A nanobody for a YaiI/YqxD family protein

Our target was a YaiI/YqxD family protein from Pseudomonadota, or possibly one domain of it. The site was a largely nonpolar surface formed by strands, their neighboring loops and one side of a helix.

Here is the target sequence: MSVGILVDGDACPVKEEVYKVAWRHDVAVVVVSNQHLRIPAHPLLSRVVVSDGFDAADDWIAEASAPGAIVITADILLADRALKAGARALLPS

And here is the starting nanobody, 115 residues long: QLQLVESGGGLVQAGGSMRLSCAASRNFFFFTIGWHRQAPGKQRELVAKIFGGSTDYADSVKGRFTISRDNTKNTVYLQMNSLKVEDTAVYYCAAYLTGGSPTYWGQGTQVTVSS

In silico complex, binder last:
């Protein structure tokens, strides 16, 4: 099964260990935020900047969630939405 | 950088079926993938798109075309049934991250529907 990582950039700082997974394992990583977060340049690492609307980043992540997605977020409500879509959820702490 | 390669086009009789494939050069897990078409003398138009579990279709193809995705093969399909002469066009695969990337395009594949 193909695997992808979604990072809720509004809820937590992105750990370098996540970037290392993309580099070592050919896993797509997307950091989603309503702000222009700084991320390293890498072909598999992408940034999505969403509008200022309420829950825009959460909605993007939930819509993108599917079997094989791993969602990294501290937001328990978003984690629940991801799980219901068949994704896995990891807390940053 | 994402490269897309379409295949499956050709000649088909009206009322027939055909399946197009779009293979990606890398993991496109979170991309929006779409099929567009351009008939001679017409503007390129969106035919179908898929993002996560959501699909959307142009009215002219609803009920006849189905877009699907196999993430294990990095491939998107367009199943075209009940084809009409009006479906004759070059079909292009496109991929993008909403808010995050430029649109990547394939080279296109010709679909010709004969009466």
């Amino acid at each position: 099964m193909s695997v992808g990582i979604l990072v809720d950039g509004d809820a937590c700082p992105v750990k370098e260990e996540v970037y290392k997974v993309a580099w070592r394992h050919d896993v797509a990583v997307v950091v989603v935020s309503n702000q222009h977060l700084r991320i390293p340049a890498h072909p598999l690492l992408s940034r999505v900047v969403v509008s200022d609307g309420f829950d825009a980043a959460d909605d993007w992540i939930a819509e993108a969630s599917a079997p094989g997605a791993i969602v990294i977020t501290a937001d328990i409500l978003l984690a629940d939405r991801a799980l219901k879509a068949g994704a896995r959820a990891l807390l940053p702490s | 950088q994402l490269q897309l390669v379409e295949s499956g086009g050709g000649l088909v009789q009206a009322g027939g079926s055909m399946r197009l494939s779009c293979a990606a050069s890398r993991n496109f897990f979170f991309f929006t993938i779409g099929w567009h078409r351009q008939a001679p003398g017409k503007q390129r138009e969106l035919v179908a798109k898929i993002f996560g579990g959501s699909t959307d279709y142009a009215d002219s193809v609803k009920g006849r075309f189905t877009i699907s995705r196999d993430n294990t093969k990095n491939t998107v399909y367009l199943q075209m049934n009940s084809l009409k002469v009006e479906d004759t066009a070059v079909y292009y695969c496109a991929a993008y991250l909403t808010g995050g990337s430029p649109t990547y395009w394939g080279q296109g594949t010709q679909v010709t529907v004969s009466s």

None of these binders was made or tested, and both structures and outcomes were computed. Residues were numbered sequentially along each chain, not by an antibody scheme.

At the start, the binder's CDR1 loop laid Phe30 against target Gly4, Ile5, Leu6, Val30 and Ala69, with binder Phe29 packed alongside. Binder Arg26 and Asn27 hydrogen bonded to the backbones of target Pro43 and Val3, respectively. From CDR2, Phe51 rested on the target helix at Trp60, Glu63 and Ala64, and from CDR3, Leu97 met target Val30. Each design was built on the best one so far, the running best.

The first design carried F28I/G53R, and predicted binding improved relative to the start. Binder Gly53 had made no lasting contact, but arginine formed a salt bridge with target Glu63 and hydrogen bonds to the backbone of target Ala62 and Ser65. The backbone of binder Arg53 and Ser54 also bonded to that glutamate, and binder Thr98 engaged target Trp60. Binder position 28 had no steady partner before or after, so the arginine seemed the likelier cause, though it was not tried alone. Both edits were carried forward.

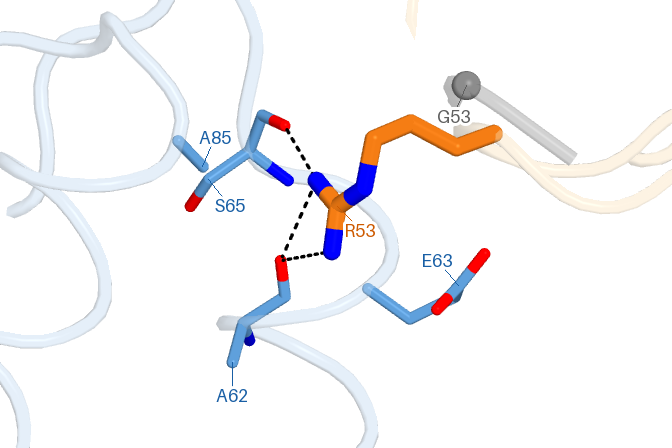
G53R near target Ala62, Glu63 and Ser65, with the old side chain gray, the new one orange and target residues blue. Only one of the repeated predictions is pictured each time, with dashes for its possible hydrogen bonds; a bond that most other predictions lack is treated as absent in the text.

In simulations of the complex, the F30L/I33T design was predicted to bind far less favorably than the running best, and found no reliable position on the target. Binder Phe30 had covered the patch around target Leu6 and Val30, while binder Ile33 had no steady contact. The smaller leucine may have offered too little surface in this setting, but the edits were not separated.

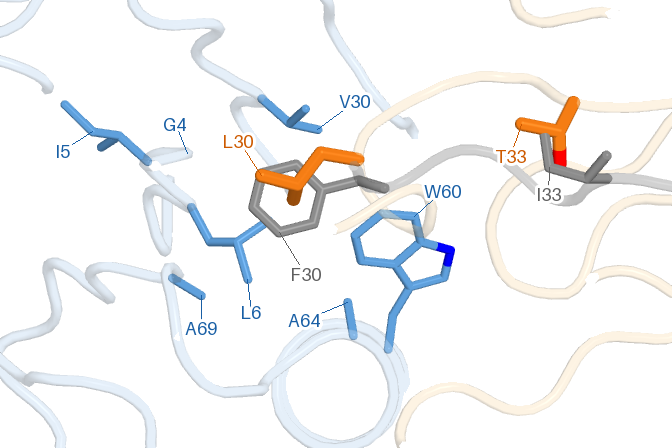
F30L/I33T with target Gly4, Leu6, Val30 and Ala69.

Next came F29N/G52R, predicted to bind much more weakly than the running best. Binder Phe29 had lain against target Ser2, Gly68 and Ala69, and binder Gly52 had grazed target Glu63 and Ala64. No dependable complex emerged. Losing a nonpolar ring, crowding the helix with arginine, or both could have been responsible.

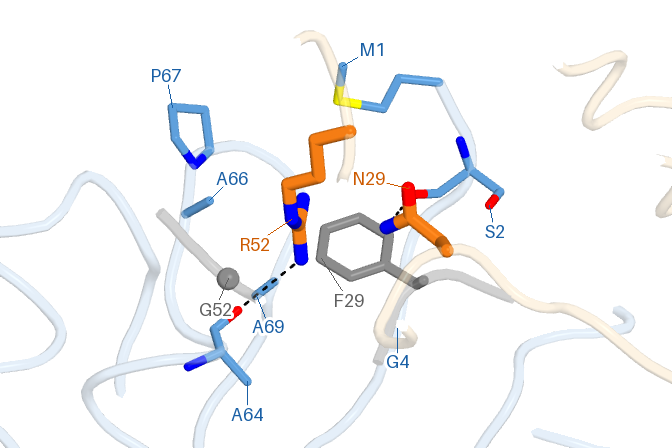
F29N/G52R with target Ser2, Ala64 and Ala69.

With F29V/F30M, the binder was expected to bind worse. Binder Val29 kept target Gly68 and Ala69 but lost Ser2, while binder Met30 traded target Ile5 and Ala69 for Ala28. The whole binder shifted: its Arg26 left target Pro43 for a salt bridge with target Asp26, and its Phe51 and Arg53 gave up some contact with target Glu63. Keeping both positions nonpolar was apparently not enough.

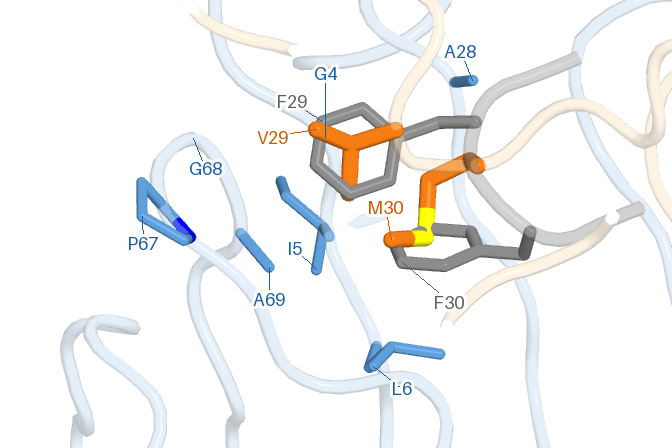
F29V/F30M with target Leu6, Ala28, Gly68 and Ala69.

For R26T/F30Q, predicted binding weakened sharply relative to the running best, and the binder could not be placed with confidence. The edits removed the arginine that bonded to the backbone of target Pro43 and offered a polar amide to the nonpolar patch around target Leu6. Either could have hurt.

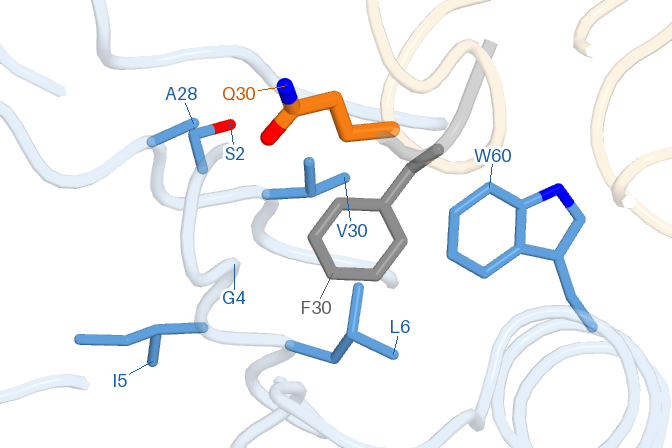
F30Q with target Gly4, Ile5, Leu6 and Val30.

On its own, F30K gave a design computed to bind far less favorably than the running best. No trustworthy arrangement replaced the old ring contacts, but here we had a single edit to blame. Lysine's charge is costly to bury, and target Ile5, Leu6 and Val30 presumably offered nothing to compensate.

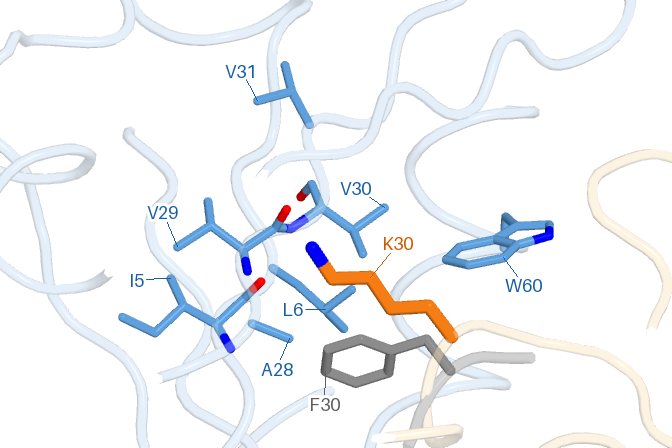
F30K laid onto the earlier pose, with target Ile5, Leu6 and Val30.

The F51Y/R53N/L97K design was computed to bind much more weakly than the running best. It added a hydroxyl to the ring beside target Trp60, removed the charge paired with target Glu63, and put a charge where leucine had met target Val48. With the new placement uncertain, the loss could not be assigned to any one of them.

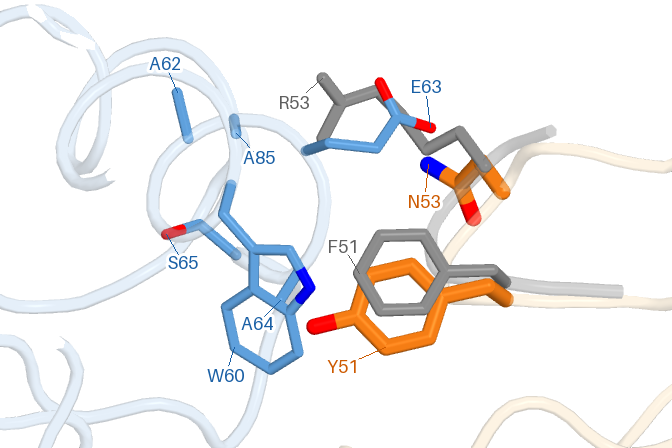
F51Y/R53N laid onto the earlier pose, with target Trp60, Glu63 and Ala64.

With G52I alone, the binder was predicted to bind far worse, and it had no convincing fit. Binder Gly52 had only brushed target Glu63 and Ala64, yet light contact did not mean freedom to change. Glycine probably left room for the helix, or allowed a loop shape that a branched side chain resisted.

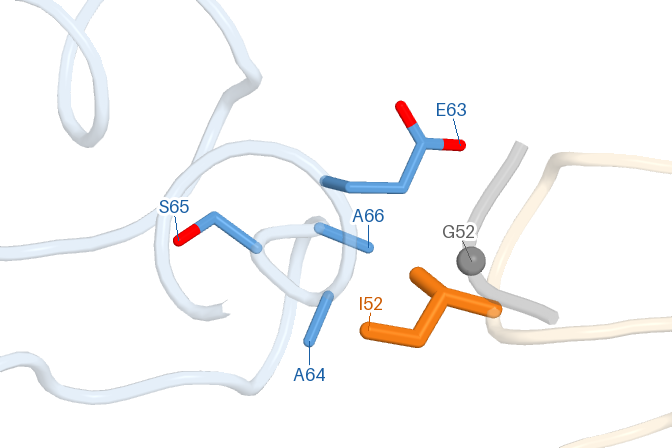
G52I laid onto the earlier pose, with target Glu63 and Ala64.

For N27Q/L97H/T98M, the prediction was greatly weakened binding relative to the running best. Binder Asn27 had bonded to the backbone of target Val3, binder Leu97 had touched target Val48, and binder Thr98 had both packed against and hydrogen bonded to target Trp60. Changes in reach or polarity could have disturbed any of these, and no reliable structure showed which.

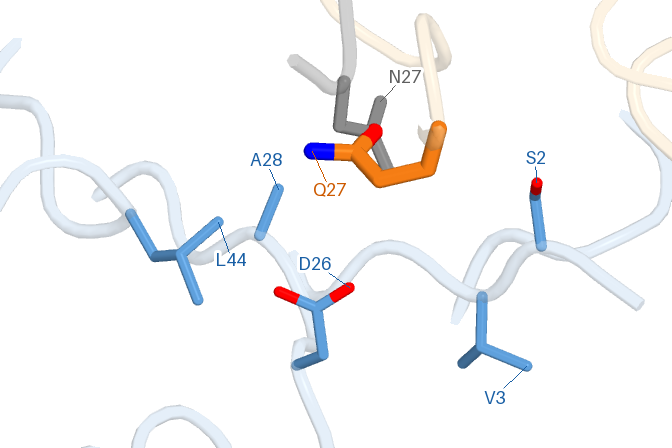
N27Q with target Val3, Asp26 and Ala28.

In simulations, the F30L/I33T/T98V design was predicted to bind more favorably than the running best. Binder Val98 gave up threonine's hydrogen bond to target Trp60, nestled among target Val30, Val48 and Trp60, and bonded through its backbone to target Ser46. Binder Leu30 covered target Gly4, Leu6, Ala28 and Val30, while binder Thr33 made no steady contact. The binder shifted, bringing its Leu97 onto target Val30, Leu44 and Leu45, at the cost of some contacts with target Pro43, Glu63 and Gly68.

Remember that F30L/I33T had fared badly on this same background, so the difference was T98V. Replacing a hydroxyl with a methyl group plausibly suited these nonpolar surroundings and helped CDR3 settle in. All three edits were carried forward.

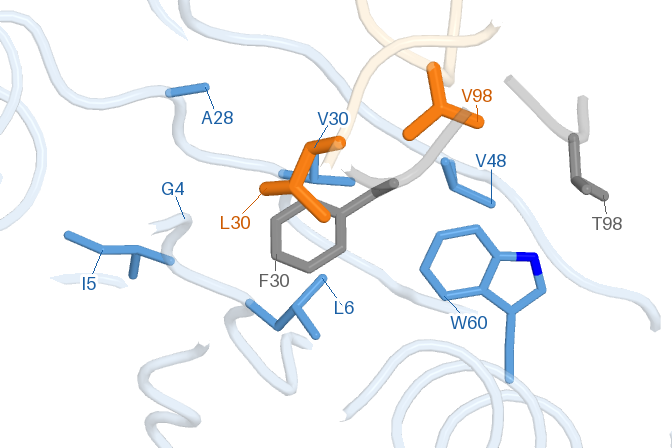
F30L/T98V with target Leu6, Val30, Val48 and Trp60.

Then came F29Y/L30F/F51N, predicted to bind much more weakly than the running best, with no clear placement. Binder Phe29 had touched target Ala66 and Ala69, binder Leu30 the patch around target Leu6, and binder Phe51 target Trp60. Phenylalanine had served at binder position 30 earlier, so the added polarity at the other positions was a reasonable suspect, though the ring might no longer have fitted.

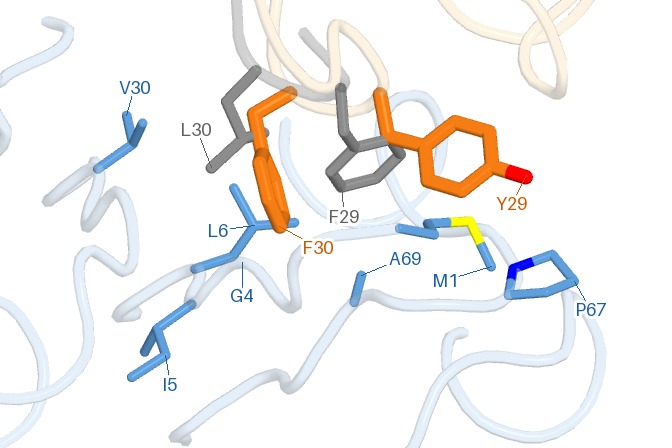
F29Y/L30F with target Gly4, Leu6, Val30 and Ala69.

With P102E, the binder was expected to bind better. Binder Pro102, in CDR3, had no steady contact, and the glutamate only skimmed target Pro43, so the contacts did not explain the gain. Removing proline's backbone constraint was one possibility. The edit was carried forward.

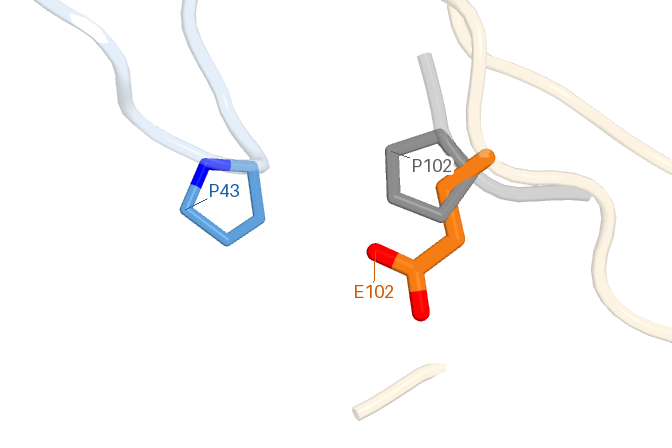
P102E with target Pro43.

For L30Y/R53L/V98I, predicted binding fell steeply relative to the running best, and no credible complex formed. The edits removed the partner of target Glu63 and enlarged both side chains that had fitted against target Leu6 and Val48. Lost charge pairing and crowding were each plausible.

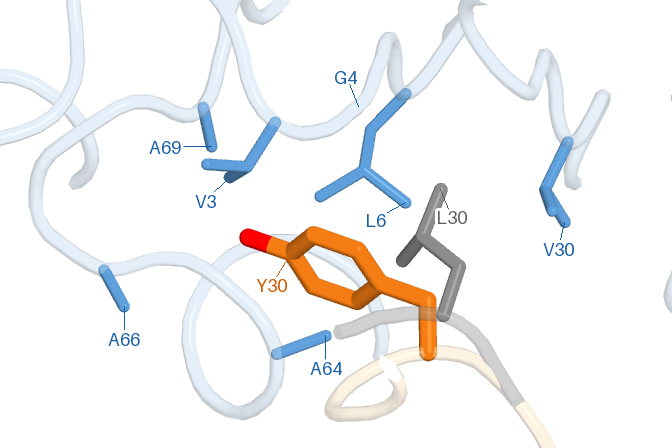
L30Y laid onto the earlier pose, with target Gly4, Leu6 and Val30.

The F29Y/L30S/F51I design was computed to bind far less favorably than the running best, its position left unresolved. Serine had little to offer the nonpolar patch around target Leu6, isoleucine replaced the ring against target Trp60, and tyrosine added a hydroxyl to the ring beside target Val3, Ala66 and Ala69. Any of these might have contributed.

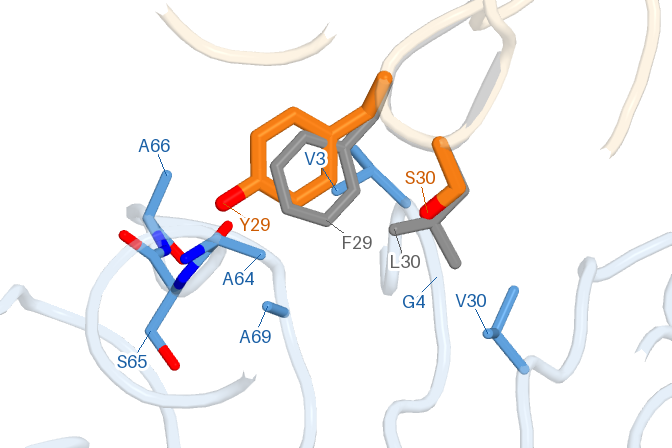
F29Y/L30S laid onto the earlier pose, with target Val3, Val30, Ala66 and Ala69.

Evaluated alone, L97Y was predicted to bind much more weakly than the running best. Binder Leu97 had sat among target Val30, Leu44, Leu45 and Ser46, whereas tyrosine gave no dependable fit. Its rigid, hydroxyl-tipped ring was probably too large or too polar for that space.

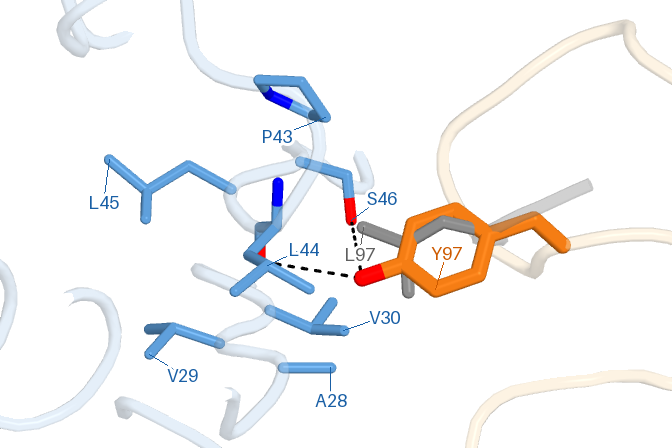
L97Y with target Val30, Leu44, Leu45 and Ser46.

With L30Y by itself, the binder was expected to bind far worse, and its placement was again doubtful. Leucine had met target Gly4, Leu6, Ala28 and Val30, none of which has a side chain able to hydrogen bond. Burying a hydroxyl there, along with extra bulk, was the likely cost.

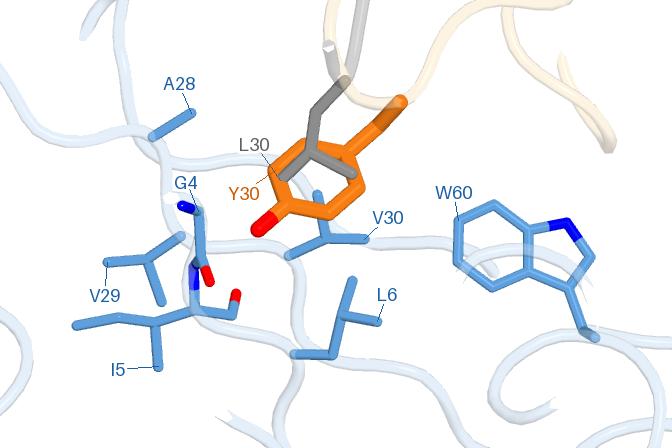
L30Y with target Gly4, Leu6, Ala28 and Val30.

For G100S, predicted binding was essentially unchanged relative to the running best. Glycine and serine each made only glancing contact with target Ser46, suggesting an edge position with room for a small side chain. The edit was not kept.

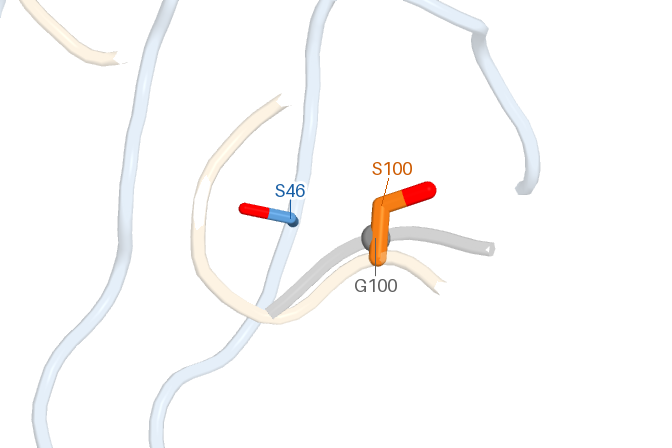
G100S with target Ser46.

In simulations, F29Y/L30Y/R53E was predicted to bind far less favorably than the running best and had no secure orientation. It included L30Y, already damaging alone, and put a negative charge where arginine had paired with target Glu63. Repulsion may have added to the loss, while the share of F29Y remained unknown.

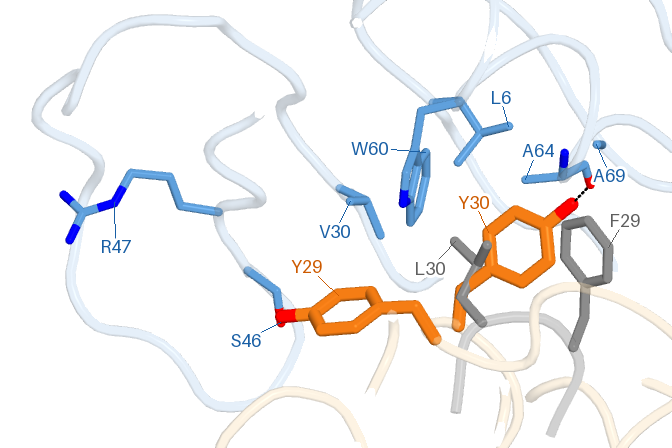
F29Y/L30Y with target Leu6, Val30, Trp60 and Ala69.

The overall best design thus carried F28I/F30L/I33T/G53R/T98V/P102E. It was predicted to bind far better than the start, with moderate confidence in the modelled interface.

Here is its sequence: QLQLVESGGGLVQAGGSMRLSCAASRNIFLFTTGWHRQAPGKQRELVAKIFGRSTDYADSVKGRFTISRDNTKNTVYLQMNSLKVEDTAVYYCAAYLVGGSETYWGQGTQVTVSS

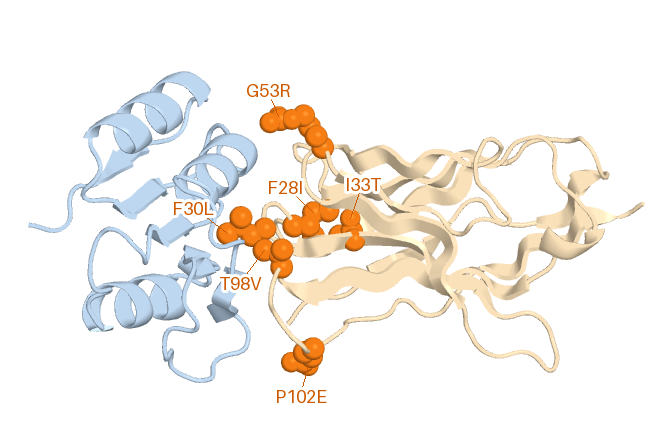
The whole final complex, with the target pale blue, the binder pale orange and side chains that differ from the start as orange spheres.

So what did this target want from a binder? The predictions favored closely fitted aliphatic side chains around target Val30: binder Leu30 toward target Leu6, binder Leu97 toward target Leu44 and Leu45, and binder Val98 against target Val48 and Trp60. Leucine at binder position 30 was favored only in company with that valine. Around this core, the best designs kept binder Phe29 on the target loop at Ala69 and binder Phe51 on target Trp60, although neither was varied alone. Positive charges completed the modelled interface, with binder Arg53 meeting target Glu63 and binder Arg26 meeting target Asp26.

The predictions also favored glycine at binder position 52 and, for less obvious reasons, glutamate at 102. They argued against charged or polar side chains at binder position 30, tyrosine at 30 or 97, and bulk at 52. Designs that gave up binder Arg53 also fared poorly, though always alongside other edits.